# Variants of a helical minibinder against Cu-Zn superoxide dismutase

Target, Cu-Zn superoxide dismutase from Photobacterium leiognathi: QDLTVKMTDLQTGKPVGTIELSQNKYGVVFTPELADLTPGMHGFHIHQNGSCASSEKDGKVVLGGAAGGHYDPEHTNKHGFPWTDDNHKGDLPALFVSANGLATNPVLAPRLTLKELKGHAIMIHAGGDNHSDMPKALGGGGARVACGVIQ

Starting binder, 76 residues: GSDDDDGDLDDKEDERRSMIYQYNVAISASKALLKFFETEKKTAGGGARRALERLIRALRRAIRRMTAAFMITKNQ

Backbone model:
Amino acid sequence: QDLTVKMTDLQTGKPVGTIELSQNKYGVVFTPELADLTPGMHGFHIHQNGSCASSEKDGKVVLGGAAGGHYDPEHTNKHGFPWTDDNHKGDLPALFVSANGLATNPVLAPRLTLKELKGHAIMIHAGGDNHSDMPKALGGGGARVACGVIQ
Amino acid sequence: GSDDDDGDLDDKEDERRSMIYQYNVAISASKALLKFFETEKKTAGGGARRALERLIRALRRAIRRMTAAFMITKNQ
Repeated sequence: QDLTVKMTDLQTGKPVGTIELSQNKYGVVFTPELADLTPGMHGFHIHQNGSCASSEKDGKVVLGGAAGGHYDPEHTNKHGFPWTDDNHKGDLPALFVSANGLATNPVLAPRLTLKELKGHAIMIHAGGDNHSDMPKALGGGGARVACGVIQ
Repeated sequence: GSDDDDGDLDDKEDERRSMIYQYNVAISASKALLKFFETEKKTAGGGARRALERLIRALRRAIRRMTAAFMITKNQ
């Protein structure tokens, strides 16, 4: 059964649209219908905890910090491609945002099932994704800009 | 010394190469997914076929838009 995740801008608290999740024999397809995002490529990941709330680190507010790190049930502690096995299962294909601020590009996560995703969060990051921990950790996505809980 | 500014040029070129790489990965992945959906559509009927047709249209549009953004980035 398909799932729909409501996505919220973490800075403003305003909705930015939805992402539809559907299972097929190749994995989970993420079909975004999002607006008001910065054009370019964005890191796009499943995070461990089903919360988009802020957290605190070293006395500083971390937007979306309650979501924790990337979903990594095999404890690989590595960032990589969505189709490789020795990295976070939550590593998704990066999200493309067009010049008019819209994201509508379906992407496939071949290592995931819909069932395992309930109770986790979807996160969109400010920067892109090199699908490596080099030169910057976690693909270089940096700050968290939009989030939704998969219910 | 002389040519220490090579570090600044290398940083900007590294950022450009990173963006080119990211677009190439995304475009290639989207093209592969499009091929999968086109193949699945050949034997799909009813609602499954209609869902695949919507996804195929979205992917074709996305590939065109990513390719345009990629070409702008290459030409900076």

The target site combined strand residues, including Val29, Val107 and Leu108, with loops bearing Tyr26, Met41, Phe81, Trp83, Phe96, Asn105, Pro106 and Gly128 to His131. Binder helix 1 ran from target Asn130 past Trp83 to Tyr26, while helix 2 lay over target Pro106, Asn105 and Phe96.

All structures and outcomes here were computed, and although plausible, they were not checked by experiment. Each mutant was made from, and compared with, the best design up to that point, called the parent. Swaps always refer to the binder.

## The edge at target Tyr26

The first mutant was p.Phe37Tyr + p.Glu40Trp. In helix 1, Phe37 had rested against target Val29, and Glu40 had formed a salt bridge with target Lys25 and a hydrogen bond with Tyr26. The result was a large predicted loss, and the parent was kept. The binder could no longer be placed reliably on the target. A hydroxyl in a nonpolar contact, or a bulky ring replacing polar bonds, could have been responsible.

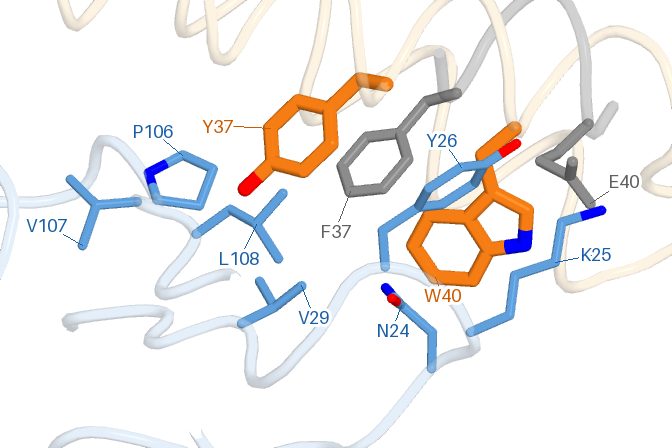
The swaps p.Phe37Tyr + p.Glu40Trp near target Lys25, Tyr26 and Val29, with old side chains gray, new ones orange and target residues blue. The close-ups each come from a single predicted structure, whose polar contacts are dashed; only those that persist from model to model count as bonds in the text.

## Helix 2 over target Phe96 and Asn105

In p.Ala62Gly + p.Ala69Glu, the first alanine had contacted target Asn105 and the second had only grazed target Phe96. This mutant ranked far higher and became the parent. Binder Gly62 made slight contact with target Phe96 and Asn105, Glu69 lay against target Phe96 and Ala99, and binder Met19 lost contact with target Met41. Removing a methyl group may have let the helix settle closer while the longer glutamate covered more of the loop, but neither swap was tested alone.

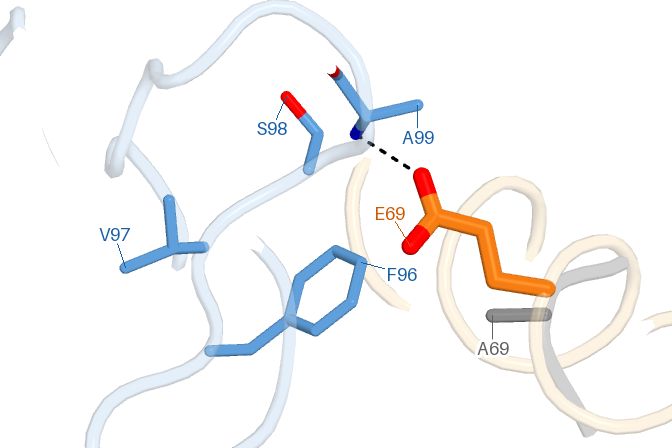
The swap p.Ala69Glu beside target Phe96, Ser98 and Ala99.

Next, p.Glu40Phe + p.Arg65Gln + p.Glu69Leu replaced the partner of target Lys25 and Tyr26, along with two side chains resting on target Phe96. The ranking was essentially unchanged, so the parent stayed. Binder Phe40 found no lasting partner, whereas Gln65 and Leu69 both still met target Phe96. Binder Arg61 gained a hydrogen bond to target Thr104, and binder Tyr23 left target Phe96. Apparently, neither the salt bridge at position 40 nor the charge at 69 was essential.

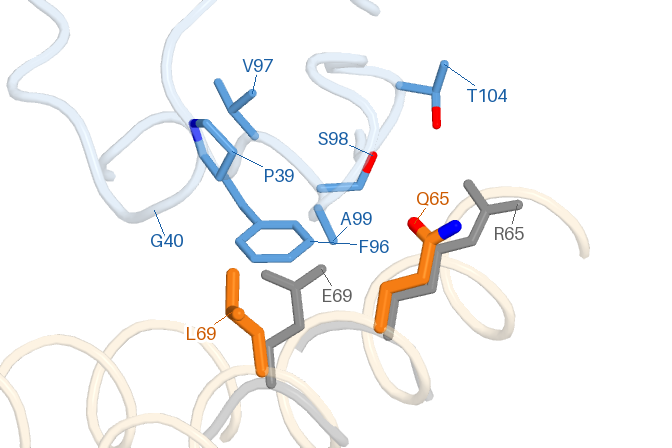
The swaps p.Arg65Gln + p.Glu69Leu around target Phe96, Ala99 and Thr104.

The mutant p.Gly62Met + p.Glu69Met altered the glycine skimming target Phe96 and Asn105 and the glutamate covering target Phe96 and Ala99. It ranked far lower and was discarded. No dependable binding arrangement emerged. Because position 69 had tolerated nonpolar leucine, the likelier cause was methionine crowding the target at position 62.

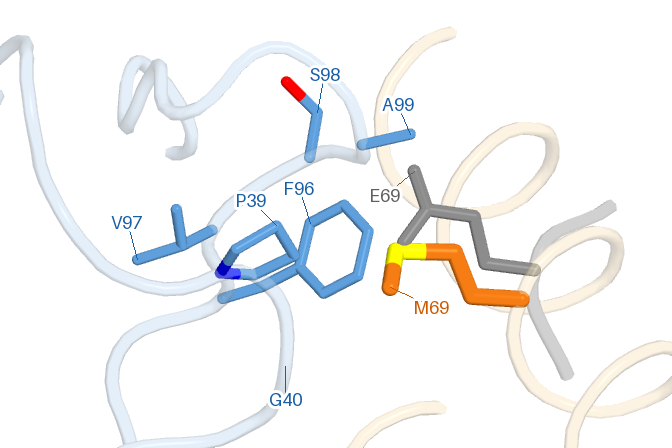
The swap p.Glu69Met next to target Phe96 and Ala99.

Before p.Leu59Ser + p.Arg65Glu, the leucine had leaned on target Pro106 and the arginine on target Phe96. A slight predicted gain made this mutant the parent. Binder Ser59 only brushed target Asn105 and Pro106, and Glu65 retained the contact with target Phe96. In helix 1, Val25 engaged target Trp83 more steadily, while Gln22 lost its hydrogen bond to target Asn130. These contacts did not clearly explain the gain.

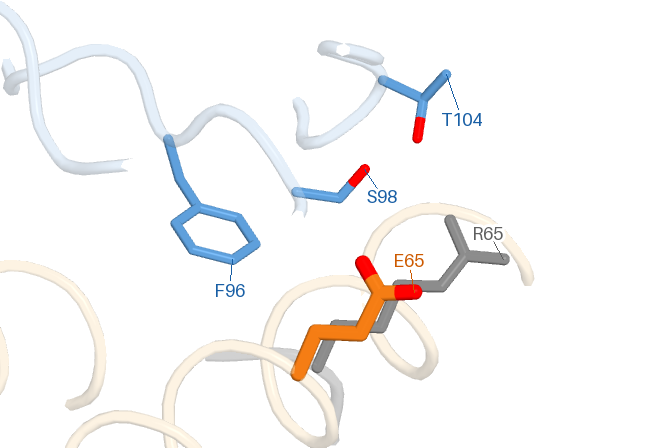
The swap p.Arg65Glu with target Phe96, Ser98 and Thr104.

## Helix 1 beside target Trp83

The pair p.Ala29Glu + p.Phe70Leu changed an alanine touching target Trp83 and a helix 2 phenylalanine with no persistent target contact. Neither gain nor loss was predicted, and the parent remained. Binder Glu29 reached target Pro93 as well as Trp83, Leu70 stayed unengaged, and Arg61 hydrogen-bonded to target Thr104. However, binder Val25 lost target Phe81 and Trp83, and binder Ala58 lost target Pro106, so the changes may have cancelled.

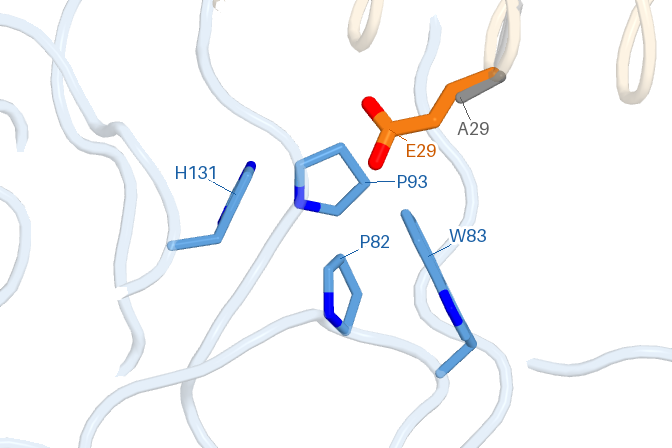
The swap p.Ala29Glu facing target Trp83 and Pro93.

With p.Ala29Met + p.Phe36Ile, the same alanine on target Trp83 was replaced together with a phenylalanine lying against target Tyr26. This mutant ranked level with the parent and was not adopted. Binder Met29 spread over target Pro82, Trp83 and Pro93, and Ile36 kept the contact with target Tyr26. Binder Val25 again separated from target Phe81 and Trp83, suggesting that long side chains at 29 made their contacts at a neighbor's expense.

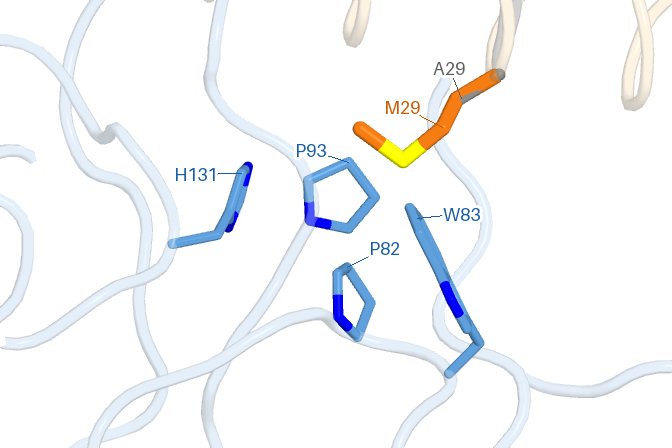
The swap p.Ala29Met among target Pro82, Trp83 and Pro93.

The mutant p.Val25Leu + p.Leu33Ile + p.Glu40Tyr spanned much of helix 1. Val25 had touched target Phe81 and Trp83, Leu33 had covered target Val107 and Leu108, and Glu40 by now scarcely reached target Lys25. A predicted loss followed, leaving the parent in place. Binder Leu25 added target His131, Ile33 kept the same partners, and Tyr40 met target Asn24. Binder Ser18 and Gln22 gained hydrogen bonds to target Asn130, but Gln22 lost its bond to the backbone of target Asp129. The altered side-chain shapes may have shifted the helix, although the contacts alone did not account for the loss.

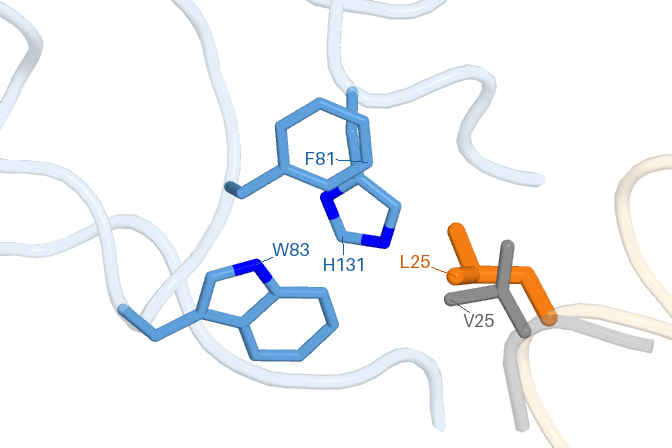
The swap p.Val25Leu beside target Phe81, Trp83 and His131.

## The target segment from Asn105 to Leu108

In p.Leu33Trp + p.Ser59Tyr, aromatic rings replaced the leucine on target Val107 and Leu108 and the serine near target Asn105 and Pro106. The ranking hardly moved, and the parent was retained. Binder Trp33 lay against target Leu108 and Pro110, and Tyr59 hydrogen-bonded to the backbone of target Leu108. Binder Val25 lost its aromatic partners, and Gln22 exchanged its bond to target Asp129 for one to Asn130. The rings seemed to be accommodated by a rearrangement with no net benefit.

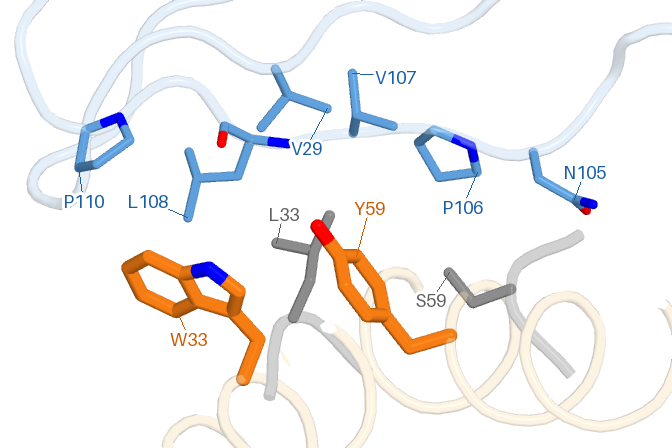
The swaps p.Leu33Trp + p.Ser59Tyr along target Pro106, Val107, Leu108 and Pro110.

Both residues changed in p.Ser59His + p.Ile63Ser had lightly touched target Asn105, and the serine also target Pro106. The predicted loss was large, so neither swap was carried forward. The complex was too uncertain to reveal new contacts. Size at position 59 was an unlikely sole cause, since leucine and tyrosine had fitted there. Histidine's particular polarity may have been unsuitable, or Ile63 may have supported the binder's own fold.

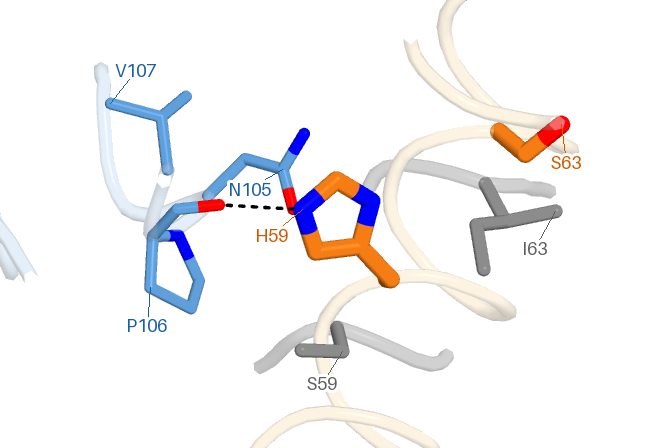
The swaps p.Ser59His + p.Ile63Ser near target Asn105, Pro106 and Val107.

## The surrounding target loops

The mutant p.Gln22Tyr + p.Phe36His + p.Glu65Val involved separate loops. Binder Gln22 had fitted against target Gly128 and Asp129, hydrogen-bonding to the latter's backbone, while Phe36 had touched target Tyr26 and Glu65 target Phe96. It ranked far lower than the parent and was dropped. No trustworthy placement was obtained. A rigid ring in place of the backbone-bonded glutamine was a plausible cause, but polar histidine at 36 or valine, a poor helix former, at 65 could also have contributed.

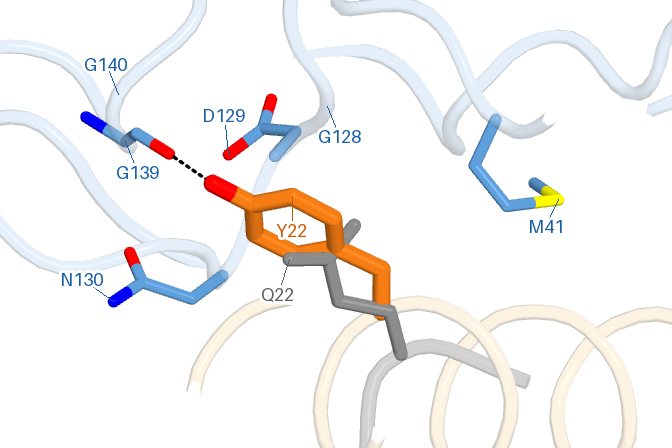
The swap p.Gln22Tyr by target Gly128, Asp129 and Asn130.

For p.Tyr21Phe + p.Phe36Ile + p.Phe70Leu, the earlier partners were target Asn130 for position 21 and target Tyr26 for 36, with no regular partner for 70. This mutant ranked slightly higher and became the parent. Binder Phe21 kept target Asn130 and added Phe81, Ile36 still met target Tyr26, and Leu70 remained free of the target. The latter two swaps had appeared in neutral mutants, so the new aromatic contact was the likeliest contributor, though it was never isolated.

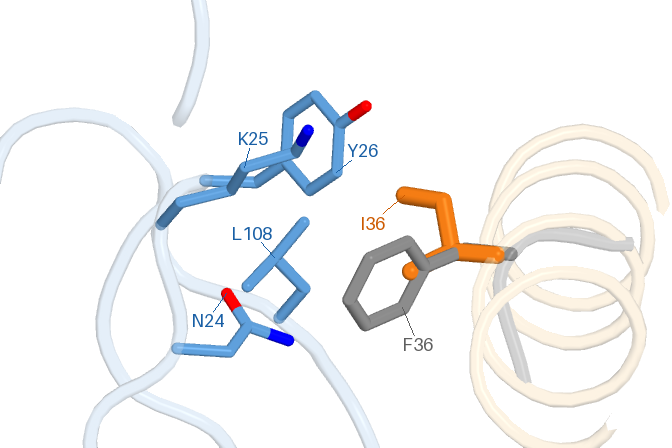
The swap p.Phe36Ile next to target Asn24, Lys25 and Tyr26.

In p.Arg61Lys + p.Met66Gly, the arginine had lacked a stable target contact and the methionine had rested on target Phe96. No appreciable change was predicted, and the parent stood. Binder Lys61 just reached target Thr104, while Gly66 kept only a trace of contact with target Phe96. The methionine's packing therefore seemed dispensable in this setting.

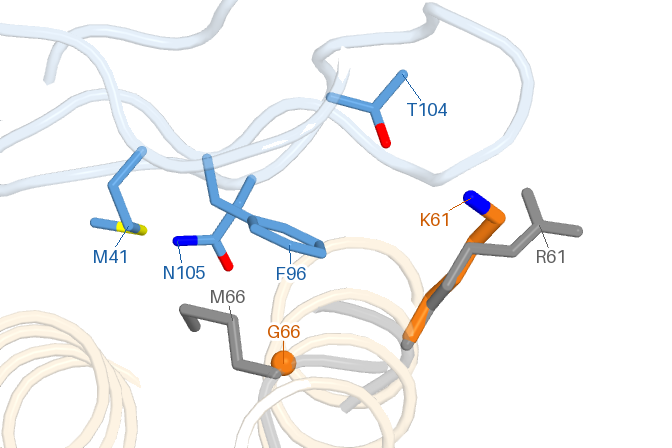
The swaps p.Arg61Lys + p.Met66Gly near target Phe96 and Thr104.

The pair p.Ala26Met + p.Ser30Glu lengthened an alanine against target Met41 and a serine hydrogen-bonded to target Asn105. It ranked about the same as the parent, which was kept. Binder Met26 extended to target Pro93 and Ala94, and Glu30 preserved the hydrogen bond while packing against target Asn105. The cost of ordering longer, flexible side chains may have offset the added contact.

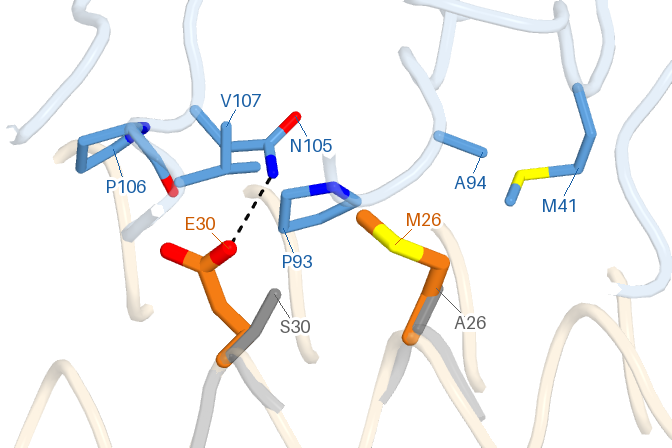
The swaps p.Ala26Met + p.Ser30Glu with target Met41, Pro93, Ala94 and Asn105.

## The whole interface

The best design carried p.Tyr21Phe + p.Phe36Ile + p.Leu59Ser + p.Ala62Gly + p.Arg65Glu + p.Ala69Glu + p.Phe70Leu. It ranked far higher than the start, and its interface was predicted with confidence.

Final binder: GSDDDDGDLDDKEDERRSMIFQYNVAISASKALLKIFETEKKTAGGGARRALERLIRASRRGIREMTAELMITKNQ

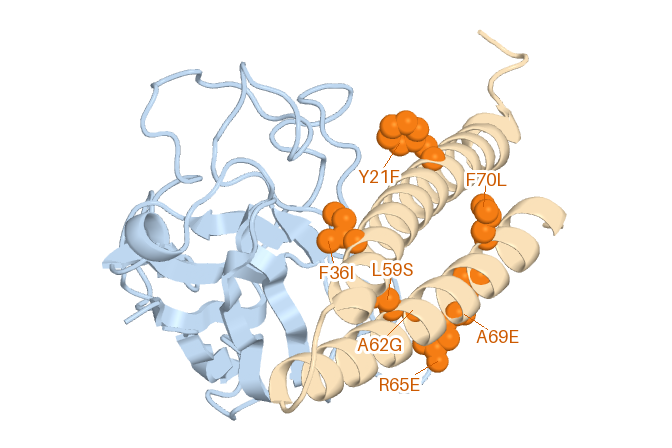
The final complex, with the target pale blue, the binder pale orange and side chains that differ from the start as orange spheres.

The predictions favored a largely nonpolar face on helix 1: Phe21 and Val25 at the target's Phe81 and Trp83 patch, Met19 and Tyr23 on target Met41, Leu33 and Phe37 over target Val29 and Pro106 to Leu108, and isoleucine or phenylalanine at 36 against target Tyr26. Binder Gln22 and Ser30 supplied hydrogen bonds to the target's Asp129 backbone and Asn105, and alanine sufficed at 26 and 29. On helix 2, they favored glycine at 62 together with a longer side chain, glutamate or leucine, at 69 on target Phe96. Serine at 59 paired with glutamate at 65 was slightly preferred, and binder Leu55 covered target Thr31 and Pro106.

Added bulk at binder positions 26, 29, 30 and 33 brought no predicted gain. The predictions argued most strongly against combinations containing methionine at 62, tyrosine at 22, tyrosine at 37 with tryptophan at 40, or histidine at 59 with serine at 63, although none of these swaps was assessed alone.